A lone tryptophan stands out among the mostly small, polar and acidic residues of the binding site on this target, a bacterial DUF3303 domain-containing protein.

The target sequence is: MNQDQLAEKCVFNYKDTAMKFMITWSTHTANRHDVFQTFAAMTDADHETDHPGVTVIGRWHDLAAGTGVAICESDDAAAVQGWGLNWNGAIDVEVRSVLDDQEARDVIRNRLGSE

The starting design is an 80-residue minibinder: GRKERLRRLLREYARLLEEAGRKKRGEDEAFYVRMSLKYMLFSKAARGEKYSEEELEQREKELREAIEELKEFLRRAAAQ

Structure prediction before any mutation:
């Protein structure tokens, strides 16, 4: 791949690679099972309506602890906050910016690669 | 149509849920949160675009049942 093709690929990947977020949550003991049952009852349509503008990369549940984590992608931080807002009357939600391996390499090399 | 009916029922549910929130006591908190989670699901069905007619029919049935649950709660609360 020549320099122009590589530069074009990097720009295209940067534009197409939206920001990544890690969402963690914790249910409250008093309503934990109601939250679980609500999630289990959600259809694909419910999920798509719950987080418009957000692509879920993965979502993992620690049912024993009543907690969980999702990694998602979006170009709109407000959309990720809206997803959390749908649920935060019933659960505690935290949202953090994260990077995948290649994004992290790019940042590290840019900031630290001069020595 | 079905979406308009869902929205009308959802507005009634919202009014009842708001009143339940004002009338609930500590022992009612789990009930109130459960009904609030149902409101979240019903809102999605009323606003979402990718629901089949069968899904909307089921959500409408569930919404009507939940409205009756809220009415019964409020009748009991009024008797206290």
């Amino acid at each position: 791949m020549n320099q122009d093709q590589l530069a074009e690929k990097c720009v295209f990947n940067y534009k197409d690679t939206a920001m990544k977020f890690m969402i963690t949550w914790s249910t409250h003991t008093a309503n934990r099972h109601d939250v679980f049952q609500t999630f289990a009852a959600m259809t694909d349509a419910d999920h798509e309506t719950d987080h418009p503008g957000v692509t879920v990369i993965g979502r993992w549940h620690d049912l024993a602890a009543g907690t969980g984590v999702a990694i998602c992608e979006s170009d709109d931080a407000a959309a990720v906050q809206g997803w959390g807002l749908n649920w935060n009357g019933a659960i505690d939600v935290e949202v953090r910016s994260v990077l995948d391996d290649q994004e992290a390499r790019d940042v590290i090399r840019n900031r630290l690669g001069s020595e | 149509g079905r979406k308009e009916r869902l929205r009308r029922l959802l507005r009634e549910y919202a009014r009842l849920l708001e009143e339940a929130g004002r009338k609930k006591r500590g022992e009612d908190e789990a009930f109130y949160v459960r009904m609030s989670l149902k409101y979240m699901l019903f809102s999605k069905a009323a606003r979402g675009e990718k629901y089949s007619e069968e899904e909307l029919e089921q959500r409408e049935k569930e919404l009507r049942e939940a409205i009756e649950e809220l009415k019964e709660f409020l009748r009991r609360a009024a008797a206290q």

All structures and binding effects here come from computation rather than experiment. Each candidate adds mutations to the working design, the best one up to that point.

Is binding impaired by A30→P + R34→K? No, it is predicted to be preserved, and the working design stays as it is. In the binder's second helix, proline only grazes target A30 and D34, as alanine does. Lysine keeps arginine's positive charge and its contact with target D34.

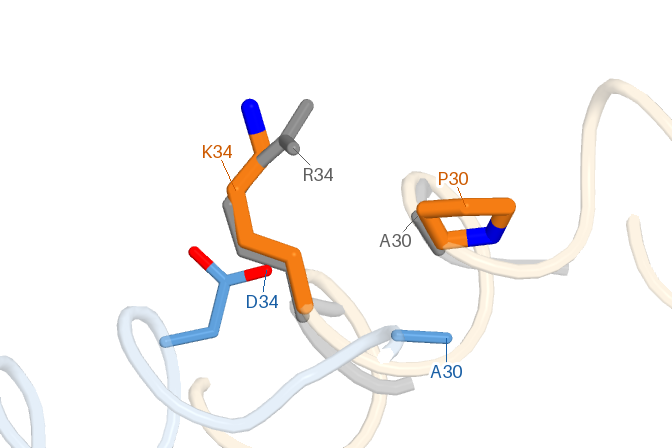
A30→P + R34→K beside target A30 and D34, with old side chains gray, new ones orange and target residues blue. Dashes in these pictures mark polar contacts in a single prediction; the text counts only contacts that most of the models share.

How does Y51→F + R59→K affect the thermodynamic favourability of binding? It is predicted to fall sharply. Y51, in a binder loop, rests against target A45 and D46 and hydrogen-bonds to D46. R59, in the third helix, forms a salt bridge with that aspartate and a hydrogen bond to the backbone of target A41. The candidate cannot be placed reliably on the target. Losing the hydroxyl, the guanidinium group or both may undo this polar network.

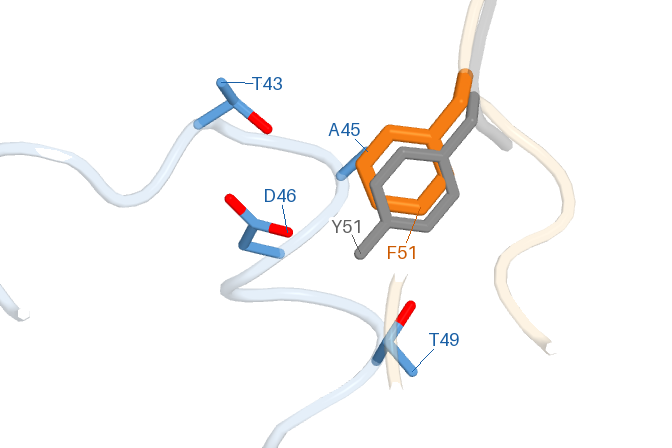
Y51→F laid onto the earlier design's pose, near target T43, A45, D46 and T49.

Does R34→L represent an improvement in binding? No, it is a predicted regression. Leucine still meets target D34, and binder V33 gains contact with target A90, but a hydrophobic side chain probably suits the aspartate less well than a positive one.

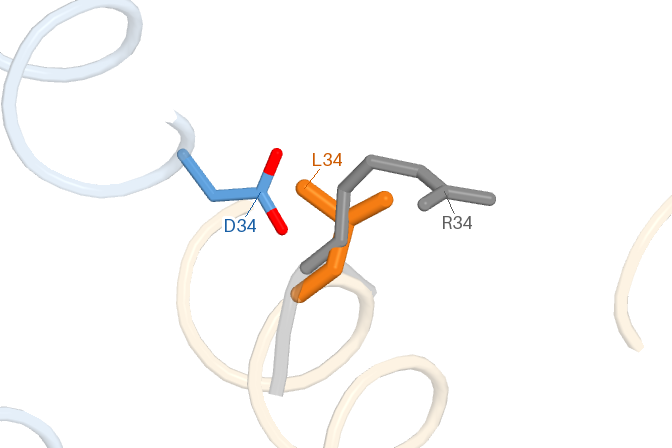
R34→L beside target D34.

Could M40→I cost the binder some of its grip? Yes, the modelled grip loosens. Methionine in the second helix lies against target N86 and W87, while the candidate's placement is uncertain. A flexible, unbranched chain may fit the tryptophan better than shorter, branched isoleucine.

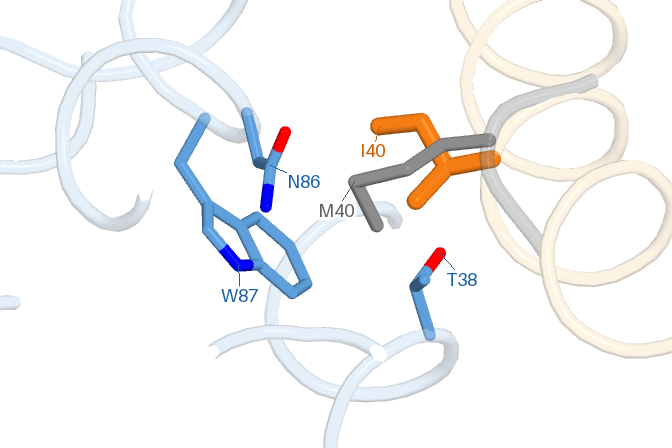
M40→I with target T38, N86 and W87.

Does Y51→L + R59→S lose or gain affinity relative to the working design? It loses a great deal of predicted affinity, and no dependable bound arrangement emerges. Leucine cannot supply tyrosine's hydrogen bond to target D46, nor serine arginine's salt bridge. Either loss could matter, since the two positions again change together.

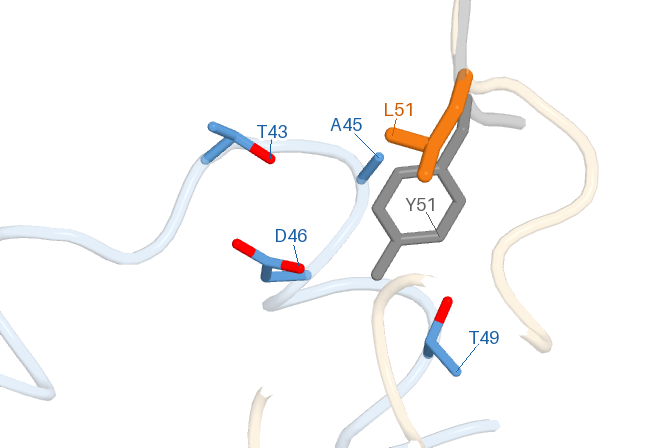
Y51→L laid onto the earlier design's pose, with target T43, A45, D46 and T49.

Does R34→K + K44→L impair binding? Not at all; predicted binding is enhanced, and both mutations enter the working design. Binder K34 stays against target D34. Further along the second helix, L44 keeps lysine's contacts with target D46, T49 and D50 but gives up the salt bridge to D50, while binder L37 loses contact with target T38. That salt bridge appears dispensable, though the contacts do not explain the pair's gain.

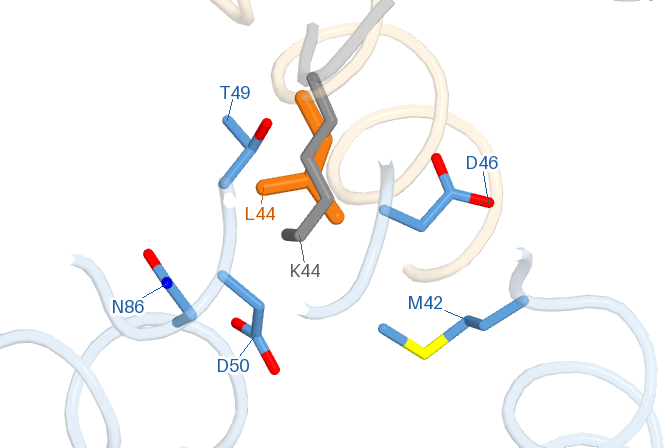
K44→L among target M42, D46, T49, D50 and N86.

What does V33→L do to the favourability of binding? Computed favourability is essentially unaffected, so valine stays. Both side chains reach target N31 from the second helix. A new hydrogen bond from binder R47 to target N86 brings no evident benefit.

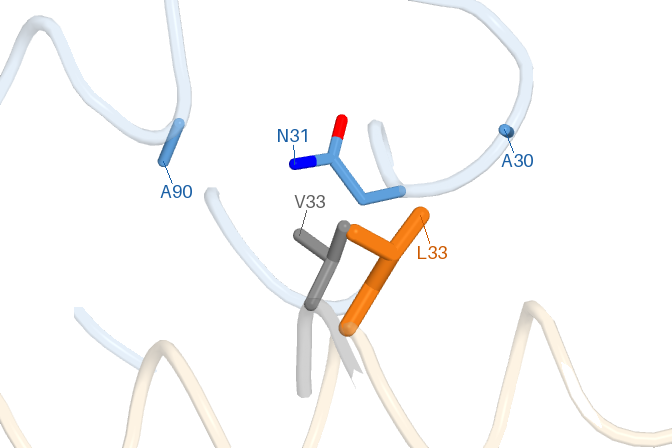
V33→L near target A30, N31 and A90.

Is K34→E an improvement on the working design? No, predicted binding regresses. Glutamate only skims target D34, where lysine sits closely, plausibly because the negative charges repel. Elsewhere, binder R47 gains a hydrogen bond to target N86, and binder E55 loses its packing against target T43.

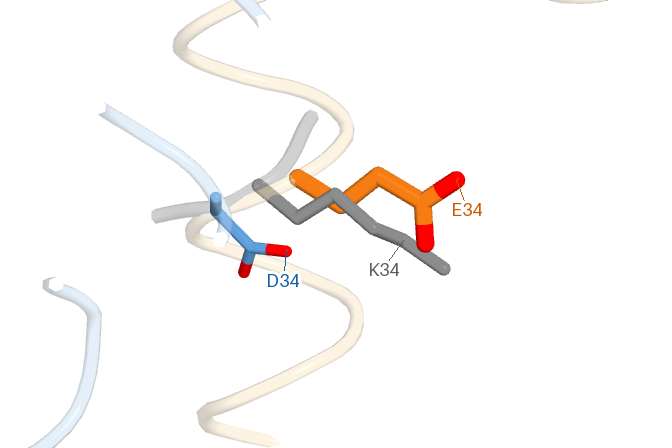
K34→E beside target D34.

Could L44→T weaken the binder's hold? Yes, the predicted hold loosens greatly. Threonine still touches target D46 and T49 but no longer reaches D50, and a new hydrogen bond from binder R47 to the backbone of target T49 does not compensate. Position 44 seems to need a longer side chain.

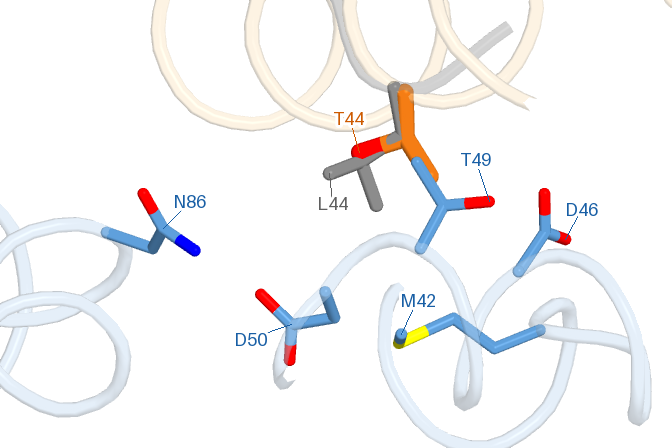
L44→T among target M42, D46, T49, D50 and N86.

Is affinity lost or gained with Y39→F + Q58→R? Neither is predicted, and the pair is set aside. Binder position 39, in the second helix, makes no lasting target contact with either ring. In the third helix, arginine replaces an unengaged glutamine and merely brushes target T43.

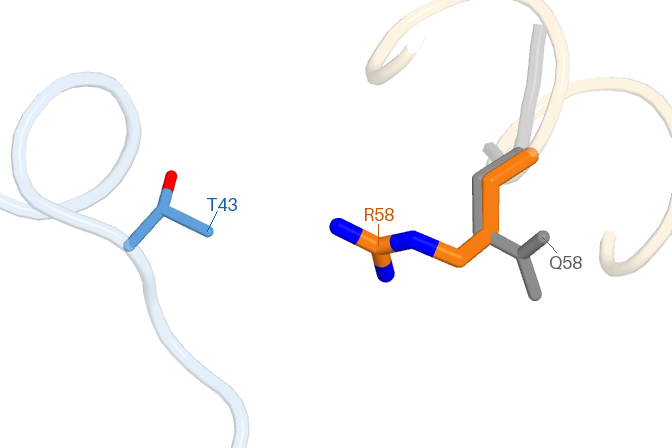
Q58→R near target T43.

Is binding impaired by K50→M? No, modelled binding is preserved, and lysine stays. In the working design this loop residue lightly touches target A45 and E48. Methionine keeps only the touch on A45, so there is apparently little to lose.

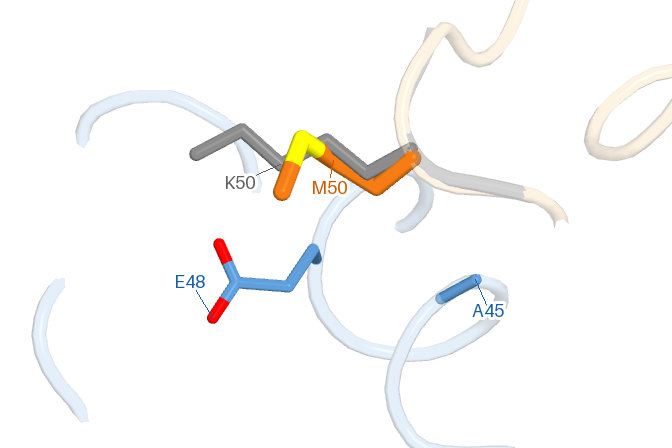
K50→M with target A45 and E48.

How does the favourability of binding respond to V33→T + R47→Y? It is predicted to go down. Threonine keeps valine's contact with target N31, but tyrosine, also in the second helix, loses arginine's glancing contacts with target T49 and N86. Binder L37 regains target T38, while binder E55 loses its hydrogen bond and packing with target T43. That loss may contribute, but neither mutation can be blamed individually.

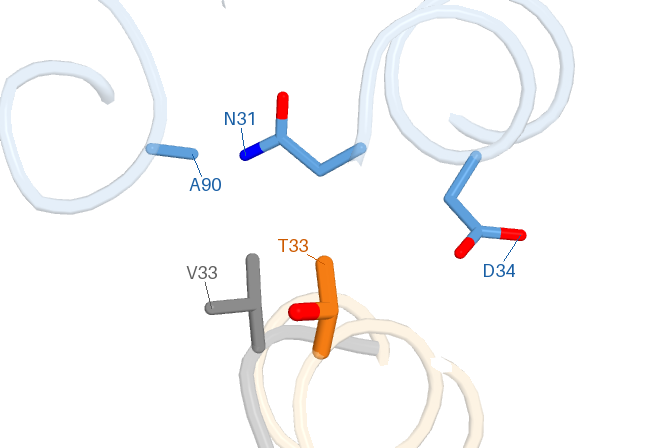
V33→T near target N31, D34 and A90.

Does L41→F + R59→Q improve binding? No, a large regression is predicted. In the second helix, leucine only grazes target M42 and D46, whereas phenylalanine settles against T38 and M42. Binder L37 also gains target T38, and binder R47 hydrogen-bonds to the backbone of target T49. However, glutamine loses arginine's salt bridge to target D46, and binder E55 lets go of target T43. These polar losses may outweigh the added packing, although the bulkier ring could itself be harmful.

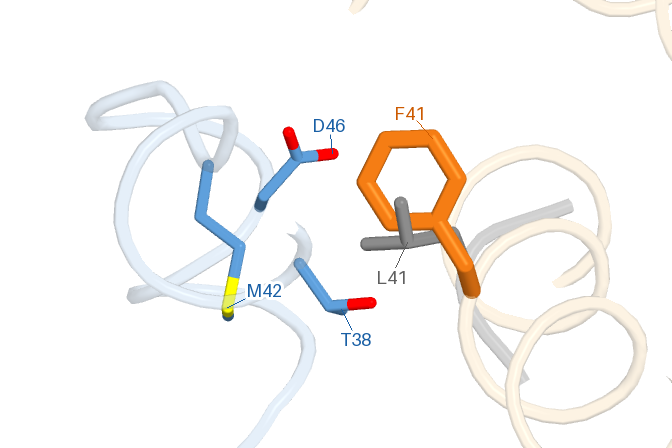
L41→F with target T38, M42 and D46.

Could L44→Y cost the binder some grip? No, the predicted grip tightens greatly, and the mutation joins the working design. Tyrosine retains leucine's contacts with target D46, T49 and D50 and adds hydrogen bonds to target D50 and N86. Binder L37 also recovers target T38. The ring probably fills the space while carrying its hydroxyl to polar partners, a combination that lysine, leucine and threonine cannot offer.

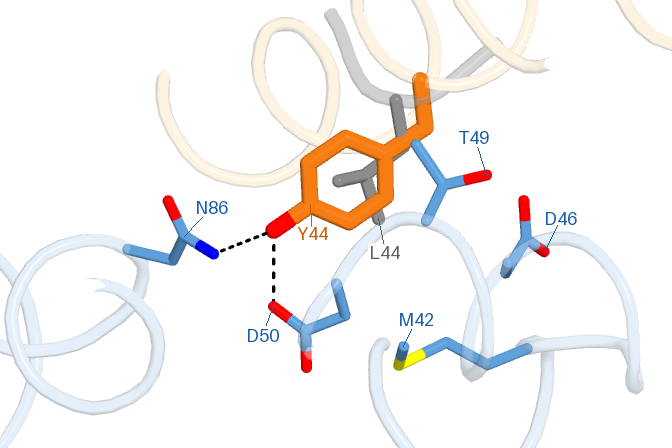
L44→Y among target M42, D46, T49, D50 and N86.

Does A30→P on its own lose or gain affinity? Predicted affinity hardly moves, so alanine stays. Either residue only skims target A30 and D34, suggesting a tolerant position at the edge of the interface.

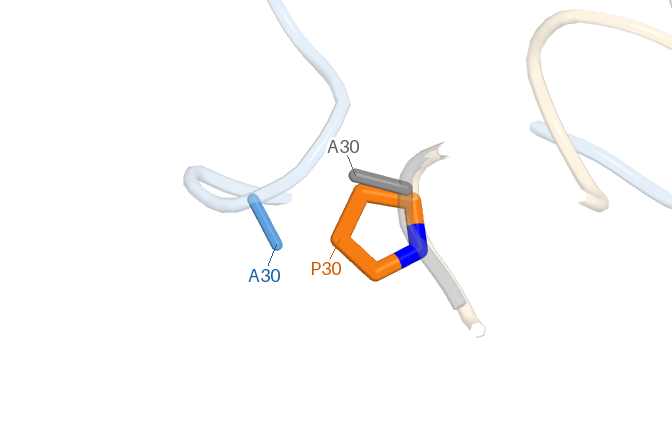
Binder A30→P beside target A30.

Does E49→K impair binding? No, binding is expected to be preserved, and the working design is unchanged. Neither side chain at this binder loop position steadily engages the target, which may be why reversing the charge does little despite the acidic site.

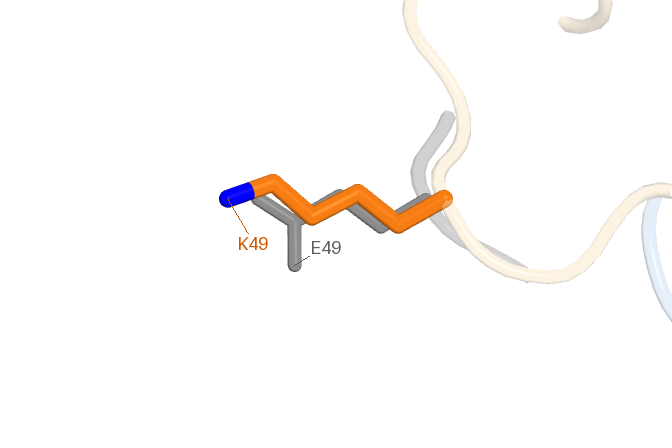
E49→K, with no target residue close enough to be drawn.

How is the favourability of binding affected by E55→Y? Computed favourability goes down, so glutamate stays. From the third helix, glutamate hydrogen-bonds to target T43. Tyrosine instead leans on T43 and hydrogen-bonds to target D46, while binder R59 loses its salt bridge to that aspartate. The new bond may displace a more valuable interaction.

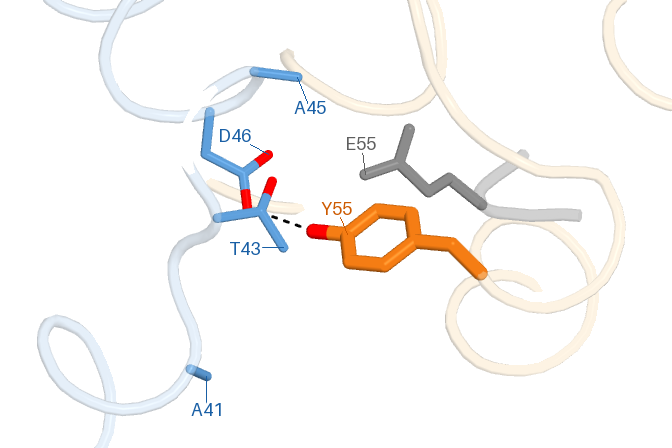
E55→Y with target A41, T43, A45 and D46.

The best design overall carries R34→K + K44→Y, the tyrosine arriving by way of leucine. Its interface is modelled with confidence, and it is predicted to bind far better than the starting design.

Its sequence is: GRKERLRRLLREYARLLEEAGRKKRGEDEAFYVKMSLKYMLFSYAARGEKYSEEELEQREKELREAIEELKEFLRRAAAQ

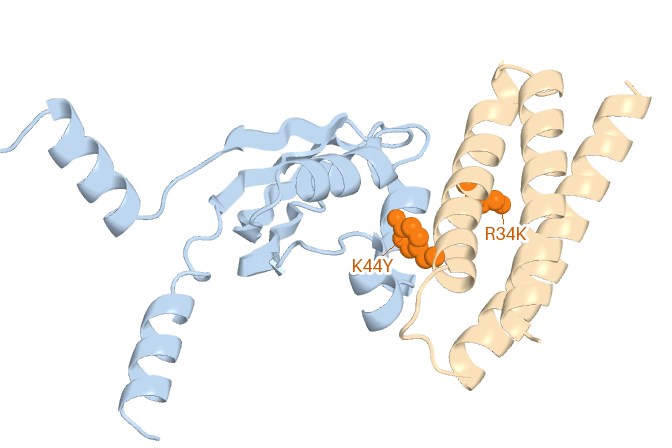
The whole final complex, with the target pale blue, the binder pale orange and side chains that differ from the start as orange spheres.

The predictions favour a binder whose second helix lays hydrophobic side chains along the target: V33 against target N31 and A90, L37 against D34, V35, T38, W87 and A90, M40 against N86 and W87, and L41 against T38 and M42. The clearest preference is for tyrosine at binder position 44, combining bulk with hydrogen bonds to target D50 and N86. Binder position 34 does best with lysine or arginine facing target D34. The predictions also favour keeping binder Y51, E55 and R59 as polar partners for target T43 and D46, although Y51 and R59 are never changed alone.

They disfavour a hydrophobic or acidic residue at binder position 34, isoleucine at 40, a short side chain at 44, and mutations that disturb the network around target T43 and D46, even when these add contacts elsewhere. The substitutions tried at peripheral binder positions 30, 39, 49, 50 and 58 make little predicted difference.